Scientist: The target is 7,8-dihydroneopterin aldolase from Cyanophyceae.

Target sequence: MRDRLIVSGLRYYGYTGLDEAERALGQWFEVDFELWADLRPAALSGQLCDSLDYRSAVAGIAELVKSNQFVLIESLAEAIAEMVLRETGASKAKIRLTKCHPPIPELTGRVTVEIVRP

Starting minibinder: SPKEREERRLVAAIRETNRENEVVWKLILRLQARAAAAGEESPGGREARREERRLRRILDALMRIAQRLMYRLIQLLKQ

Predicted starting complex, target first:
Amino acid sequence: MRDRLIVSGLRYYGYTGLDEAERALGQWFEVDFELWADLRPAALSGQLCDSLDYRSAVAGIAELVKSNQFVLIESLAEAIAEMVLRETGASKAKIRLTKCHPPIPELTGRVTVEIVRP
Amino acid sequence: SPKEREERRLVAAIRETNRENEVVWKLILRLQARAAAAGEESPGGREARREERRLRRILDALMRIAQRLMYRLIQLLKQ
Repeated sequence: MRDRLIVSGLRYYGYTGLDEAERALGQWFEVDFELWADLRPAALSGQLCDSLDYRSAVAGIAELVKSNQFVLIESLAEAIAEMVLRETGASKAKIRLTKCHPPIPELTGRVTVEIVRP
Repeated sequence: SPKEREERRLVAAIRETNRENEVVWKLILRLQARAAAAGEESPGGREARREERRLRRILDALMRIAQRLMYRLIQLLKQ
């Protein structure tokens, strides 16, 4: 299946981080995700029940980012992927999770993990 | 102690910087909604996108400040 639903630009304050100070005080994360599924049934029927439930996925991502204190952002990304596949029934998901400004003195940019599941 | 006072100052500064970040982000969301309502290619839509780009630079600066403060806190706590 080549059809995708893409949600981008999600931004949440989260507590995942290697340092205890990061987990105590938090920082901003960005999330983008893509869901693979056949979009034709919803398009032809016009019925919401035939559509991917990306709203539930967004709510679940928000909860996972806000409520977890993983050490590694890979663990948060994995949890997000598992949840969106379960909640939406998509055949495949891509998760892009960014720590916007990690507390690393030489790193002037961002750190992103991008995973595809299954 | 001097260390405890500095710790409290850093924690307060980090929290305040993140609060300011949230305010700027909410303004960006409002500008995105305004651009969508006005039409992306309209004069109002183009103006809203220009203002959004300006606010995003402020947002990035706030995030860099918070992360530098966080790094200083991490180093202080290792002492």

Colleague: All structures and binding outcomes here are computed predictions, not measurements.

Scientist: What does R15S/E22R do in the binder's first helix?

Colleague: It ranks worse, so the starting design remains the incumbent. R15 only grazes target L25, and serine has no consistent partner. At 22, arginine rests against target W28 as glutamate does, but reverses the charge. These small contact changes don't reveal which edit is responsible.

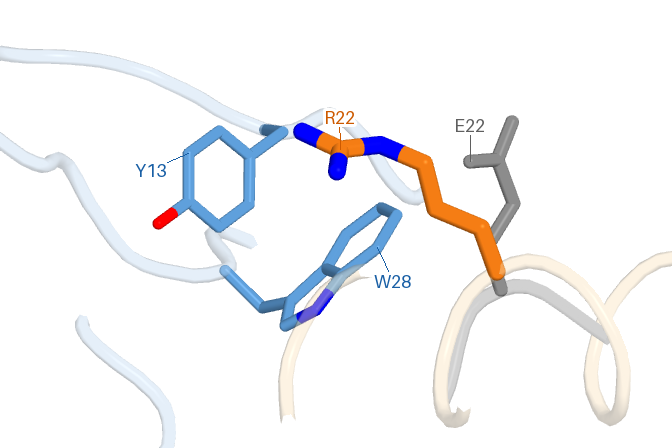
Binder edit E22R, with the old side chain gray, the new one orange, and target Y13 and W28 blue. Only one of the repeated predictions is pictured each time, with dashes for its possible hydrogen bonds; a bond that most other predictions lack is treated as absent in the text.

Scientist: And L73M, in the second helix?

Colleague: That outperforms the starting design in silico and becomes the incumbent. Both leucine and methionine just brush target A21 and L25. The flexible, unbranched methionine may fit this hydrophobic edge more easily, though the contacts show no clear reason.

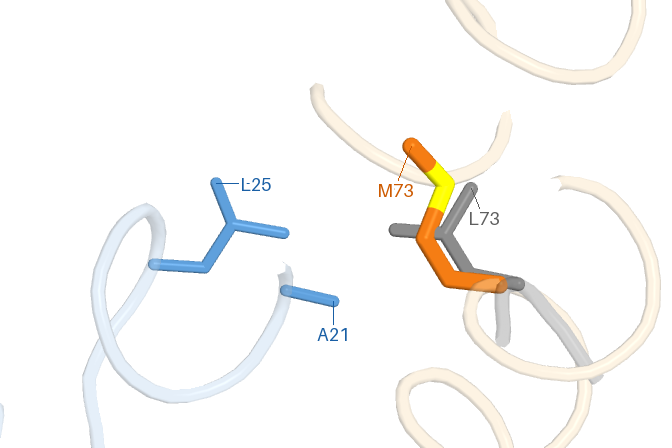
Binder edit L73M beside target A21 and L25.

Scientist: How does L59R/I74L fare in that helix?

Colleague: It ranks far worse. In the incumbent, L59 lies against target R11, and I74 against target D19 and P103. The variant cannot be placed reliably, so its contacts are unknown. An arginine facing R11 could be repelled, but the reshaped side chain at 74 may also contribute.

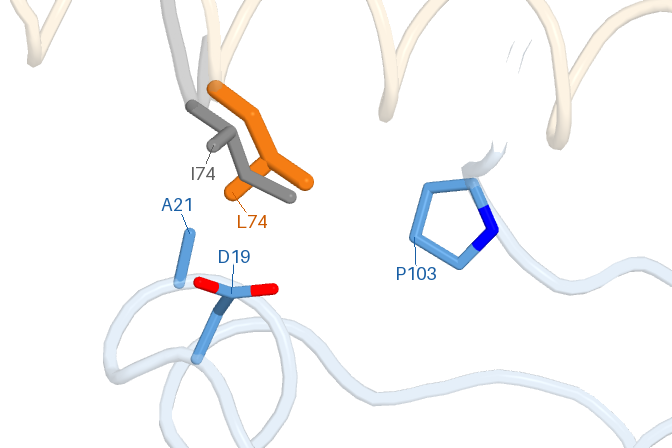
Binder edit I74L with target D19, A21 and P103.

Scientist: What about N18F/M63T, one edit in each helix?

Colleague: The pair underperforms in silico. Binder N18 hydrogen-bonds to target Y13 and W28. Phenylalanine spreads across target Y13, G26, Q27, W28 and H101, but bonds to W28 only through its backbone. M63 touches target W28, C100 and H101, while threonine reaches only H101. Losing polar pairing or reach may outweigh the additions, which include a hydrogen bond from binder Q67 to the backbone of target G109.

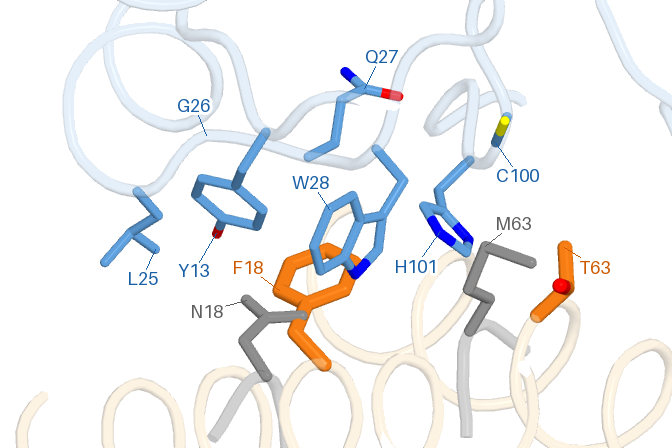
Binder edits N18F/M63T among target Y13, G26, Q27, W28, C100 and H101.

Scientist: What happens with N18H alone?

Colleague: It is predicted to bind more weakly. Histidine sits against target Y13 and W28 without asparagine's hydrogen bonds to them. Although also polar, its ring probably holds the donor and acceptor atoms in unsuitable positions.

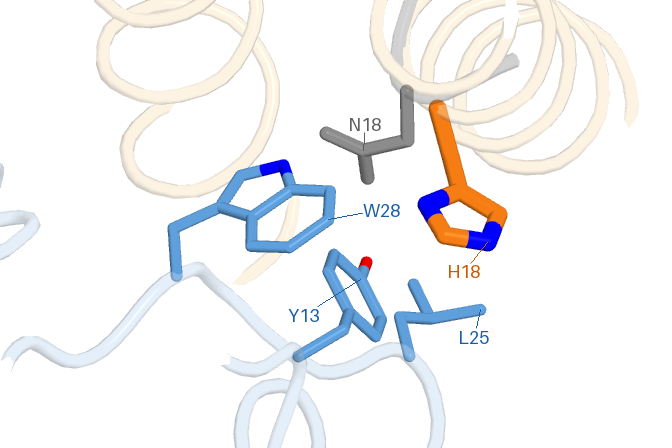
Binder edit N18H near target Y13, L25 and W28.

Scientist: And W25Q/D60Y, across the two helices?

Colleague: This is predicted to be advantageous, and both edits join L73M in the incumbent. Binder W25 leans on target R11, and glutamine touches both R11 and W28. D60 scarcely reaches target H101, whereas tyrosine hydrogen-bonds to the backbone of target T108, a residue that binder R64 now contacts too. Tyrosine's longer reach may help secure that loop, but the edits arrive together.

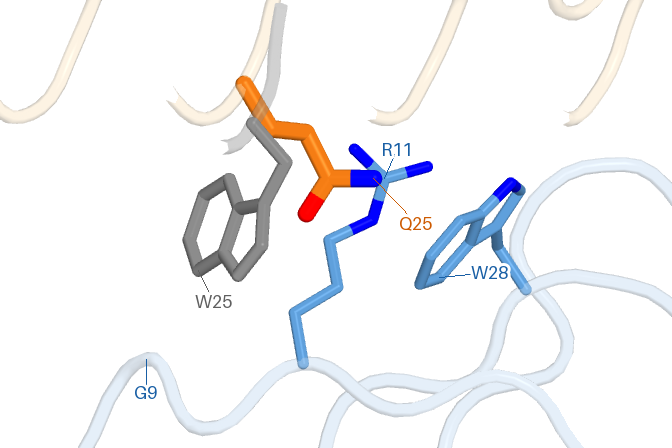
Binder edit W25Q with target G9, R11 and W28.

Scientist: What does Q25W/M63Y give?

Colleague: It ranks better and takes over as incumbent. The restored tryptophan touches target R11 but not W28. Tyrosine at 63 keeps methionine's contacts with target C100 and H101, adds W28 and hydrogen-bonds to R11. Elsewhere, binder N18 gains a hydrogen bond to target W28, while binder I14 leaves target L25. A ring with a polar tip plausibly suits this mixed surface, though this design doesn't isolate it.

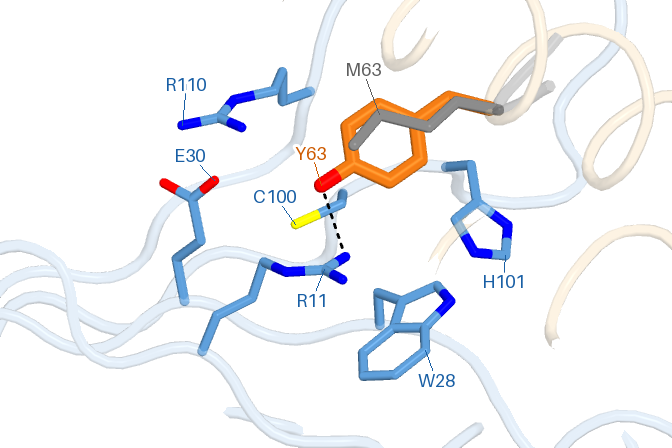
Binder edit M63Y among target R11, W28, C100 and H101.

Scientist: How about E22R/A66I, again one per helix?

Colleague: It is predicted to be severely damaging. Binder E22 lies on target W28 and A66 on target H101, but the variant has no trustworthy bound arrangement. Isoleucine may crowd a space suited to alanine. However, E22R also appears in an earlier losing pair, so either edit could matter.

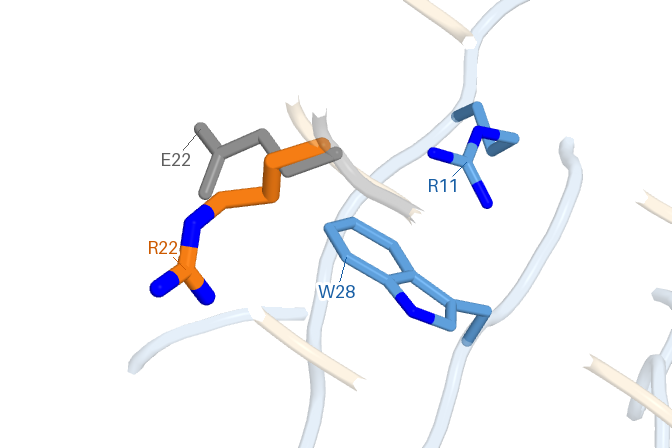
Binder edit E22R, overlaid on the earlier design's pose, with target R11 and W28.

Scientist: And Y63R/M70D in the second helix?

Colleague: That ranks far below the incumbent. Its placement is too uncertain to assign contacts. It gives up Y63's ring and hydroxyl, along with the methionine that spans target A21, E22, L25 and P103. Positive charge near target R11 and a carboxylate on that largely nonpolar patch could both be costly.

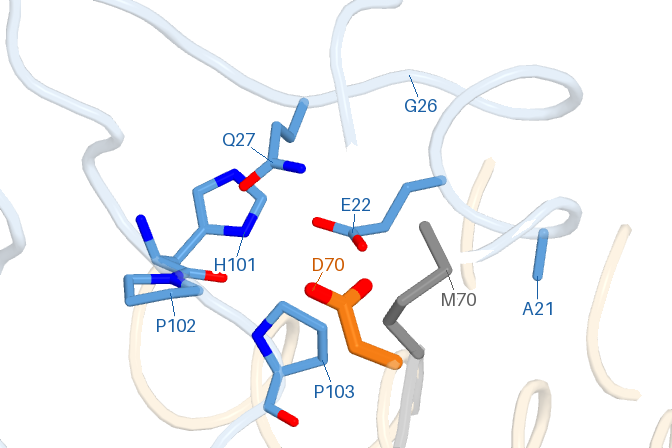
Binder edit M70D, superimposed on the earlier design's pose, near target A21, E22, H101 and P103.

Scientist: What comes of I74V, toward the end of that helix?

Colleague: It underperforms in silico. Valine still meets target D19 and P103, and binder M73 and L77 gain contact with target A21. However, hydrogen bonds disappear between binder N18 and target W28, and between binder Q67 and the backbone of target P102. The shorter side chain may subtly change how the helices sit.

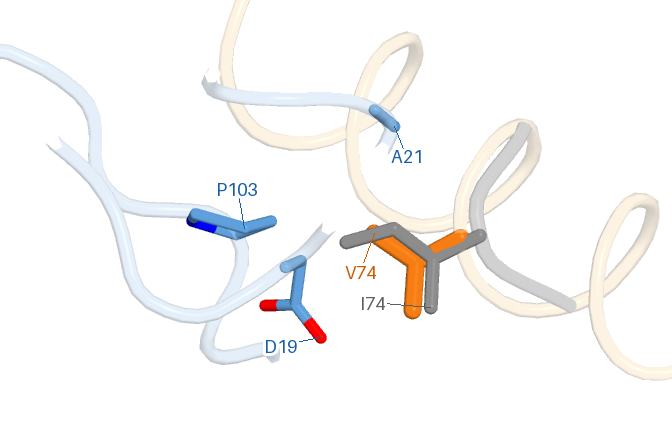
Binder edit I74V beside target D19, A21 and P103.

Scientist: And next door, M73Y?

Colleague: It is predicted to be tolerated, ranking about level, so the incumbent keeps M73. Methionine touches target L25, and tyrosine adds A21. Binder I74 also picks up target A21, while M70 loses target E22. There seems to be room for a ring here, but no net benefit.

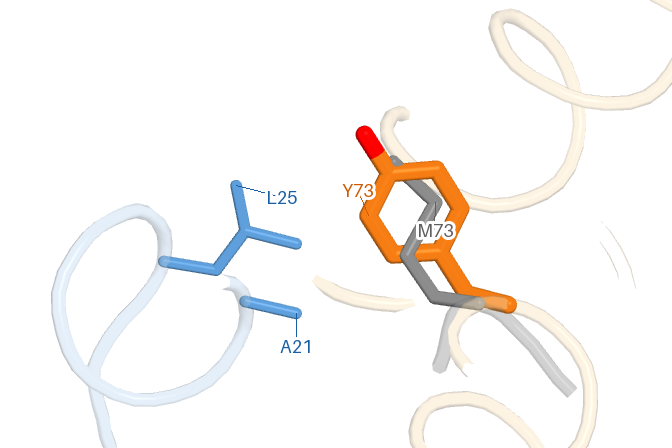
Binder edit M73Y with target A21 and L25.

Scientist: What is the prediction for Y63F/I74L?

Colleague: Binding is expected to be weaker. Phenylalanine preserves the contacts with target W28, C100 and H101, but lacks the hydroxyl that bonds to target R11. Leucine retains isoleucine's partners, target D19 and P103. The missing hydrogen bond is a plausible cause, although altered branching at 74 cannot be excluded.

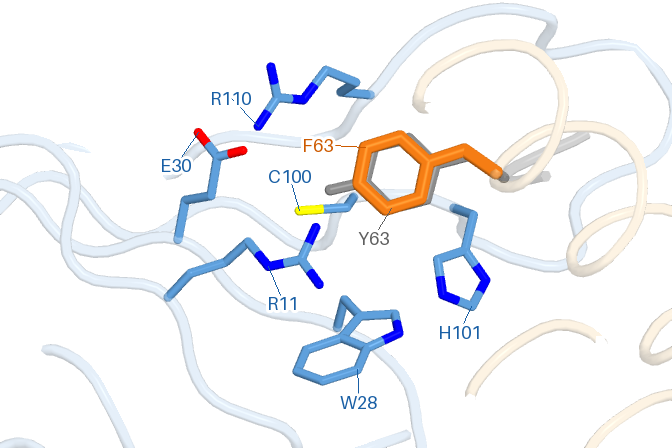
Binder edit Y63F among target R11, W28, C100 and H101.

Scientist: How does Y71D do, also in the second helix?

Colleague: It ranks far worse. Y71 lies across target P103 and P105, whereas aspartate makes no lasting contact. Binder N18 also loses its hydrogen bond to target W28. Aromatic faces pair well with proline rings, and a short, charged side chain probably cannot replace that surface.

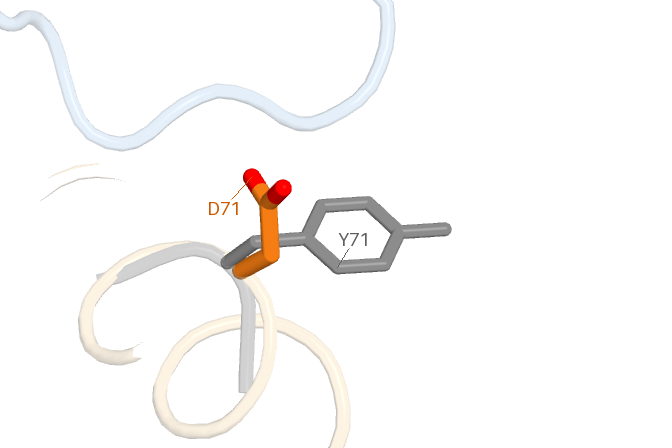
Binder edit Y71D, with the old binder overlaid on the new pose and no target residue near enough to draw.

Scientist: What about N18H/Y63D?

Colleague: The combination is predicted to be damaging. Histidine again touches target Y13 and W28 without hydrogen bonds. Aspartate forms a salt bridge with target R11 and keeps C100 and H101, but loses W28. Binder L59 gains contact with target R11, while Q67 loses its bond to the backbone of target P102. The salt bridge apparently doesn't cover the losses, though N18H ranks worse by itself, leaving aspartate's effect unclear.

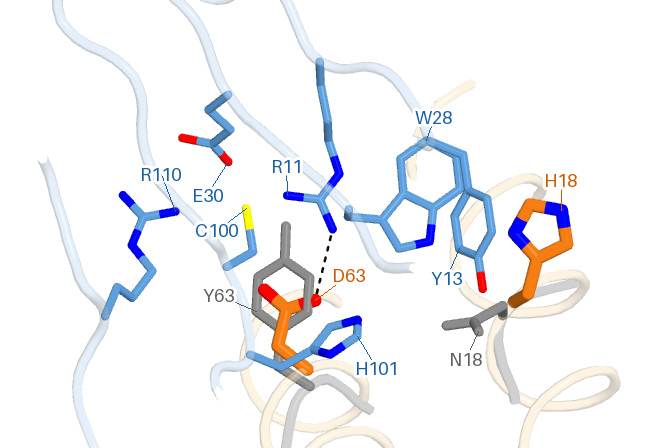
Binder edits N18H/Y63D with target R11, Y13, W28, C100 and H101.

Scientist: And Y71K?

Colleague: It underperforms by a wide margin in silico. Lysine keeps target P103 and hydrogen-bonds to the backbone of target I104 and L107, but loses P105. The binder shifts, its V11 leaves target L25, and hydrogen bonds vanish from N18 to target W28 and from Q67 to the backbone of target I104. Together with Y71D, this suggests that tyrosine helps position the whole interface.

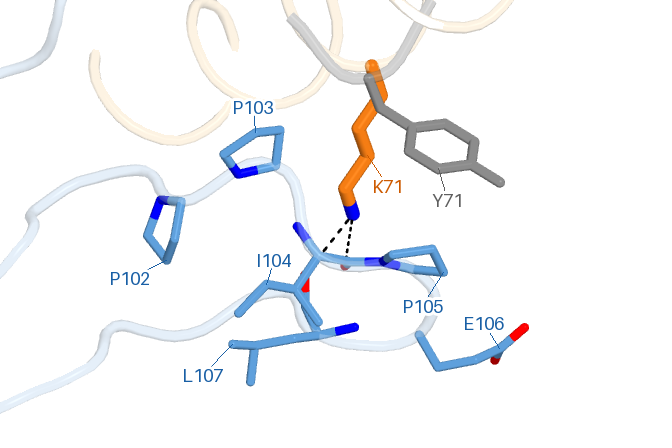
Binder edit Y71K alongside target residues P102 through L107.

Scientist: What happens with M70F/Y71M?

Colleague: It is predicted to bind much more weakly. Phenylalanine at 70 keeps target L25 but trades A21, E22 and P103 for G26 and H101. Methionine at 71 still touches target P103 and P105. Binder E22 also parts from target W28, and Q67 no longer rests on target H101. The rigid ring may fit poorly at 70, or methionine may be an inadequate substitute for a flat face at 71.

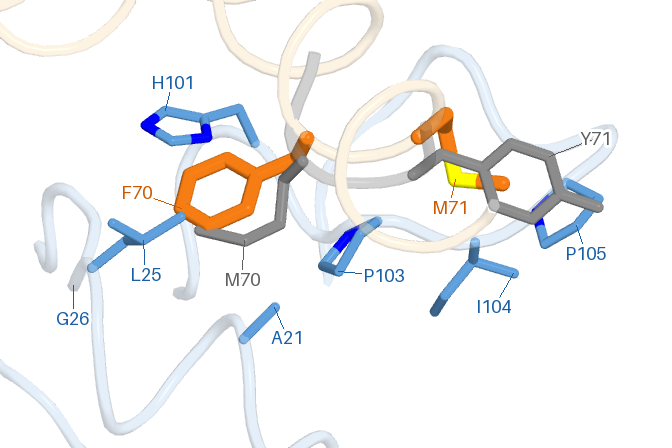
Binder edits M70F/Y71M near target A21, L25, G26, H101, P103 and P105.

Scientist: How does V11I fare, early in the first helix?

Colleague: It ranks about the same, and the incumbent keeps valine. Both side chains rest against target L25. Isoleucine's extra carbon finds no new partner, so either branched hydrophobic residue seems sufficient.

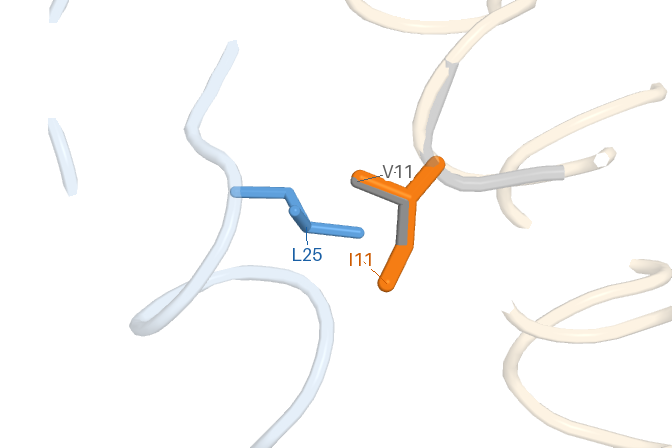
Binder edit V11I beside target L25.

Scientist: And R64Q/A66T in the second helix?

Colleague: That design ranks worse. R64 only skims target T108, while glutamine settles against it and hydrogen-bonds to its backbone. Threonine keeps alanine's contact with target H101. Yet binder E22 loses target W28, and Q67 loses its bond to the backbone of target P102. Branching at 66 may disturb the fit, which would agree with A66I, but neither edit appears alone.

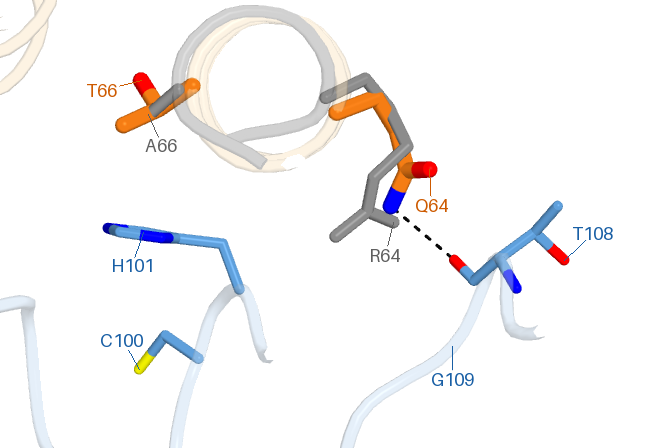
Binder edits R64Q/A66T with target C100, H101, T108 and G109.

Scientist: Which design is best overall?

Colleague: The incumbent carrying D60Y/M63Y/L73M, with W25 restored. It ranks far better than the start, and its interface is predicted with confidence.

Final sequence: SPKEREERRLVAAIRETNRENEVVWKLILRLQARAAAAGEESPGGREARREERRLRRILYALYRIAQRLMYRMIQLLKQ

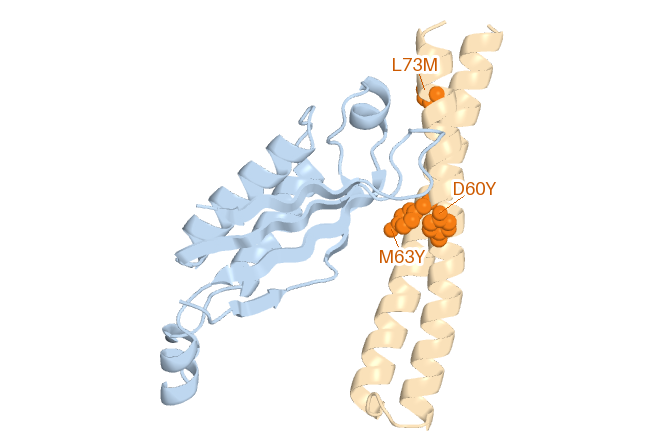
The whole final complex, with the target pale blue, the binder pale orange, and side chains that differ from the start as orange spheres.

Scientist: So what does this target want from a binder?

Colleague: The predictions favor well-fitted packing combined with precisely placed hydrogen bonds. On the binder's first helix, that means a small amide at 18 for target Y13 and W28. Binder N21, E22 and W25 complete the contacts around target R11 and W28, and valine or isoleucine at 11 covers target L25.

On the second helix, they favor tyrosine at 71 over target P103 and P105, and isoleucine at 74 against target D19 and P103. Paired edits suggest tyrosine at 63 to pack while bonding to target R11, flexible methionine at 70, and small alanine at 66. Binder Q67, never edited, supplies an amide that bonds to the target's loop backbone. Position 73 accepts methionine or tyrosine, while Y60 is carried along without a steady contact in the final model.

The predictions disfavor aspartate or lysine at 71, histidine at 18 and valine at 74. Less certainly, they disfavor arginine at 22, charges at 59, 63 or 70, phenylalanine at 70 and branching at 66. An added contact is no assurance of a better rank, especially when existing ones are lost elsewhere.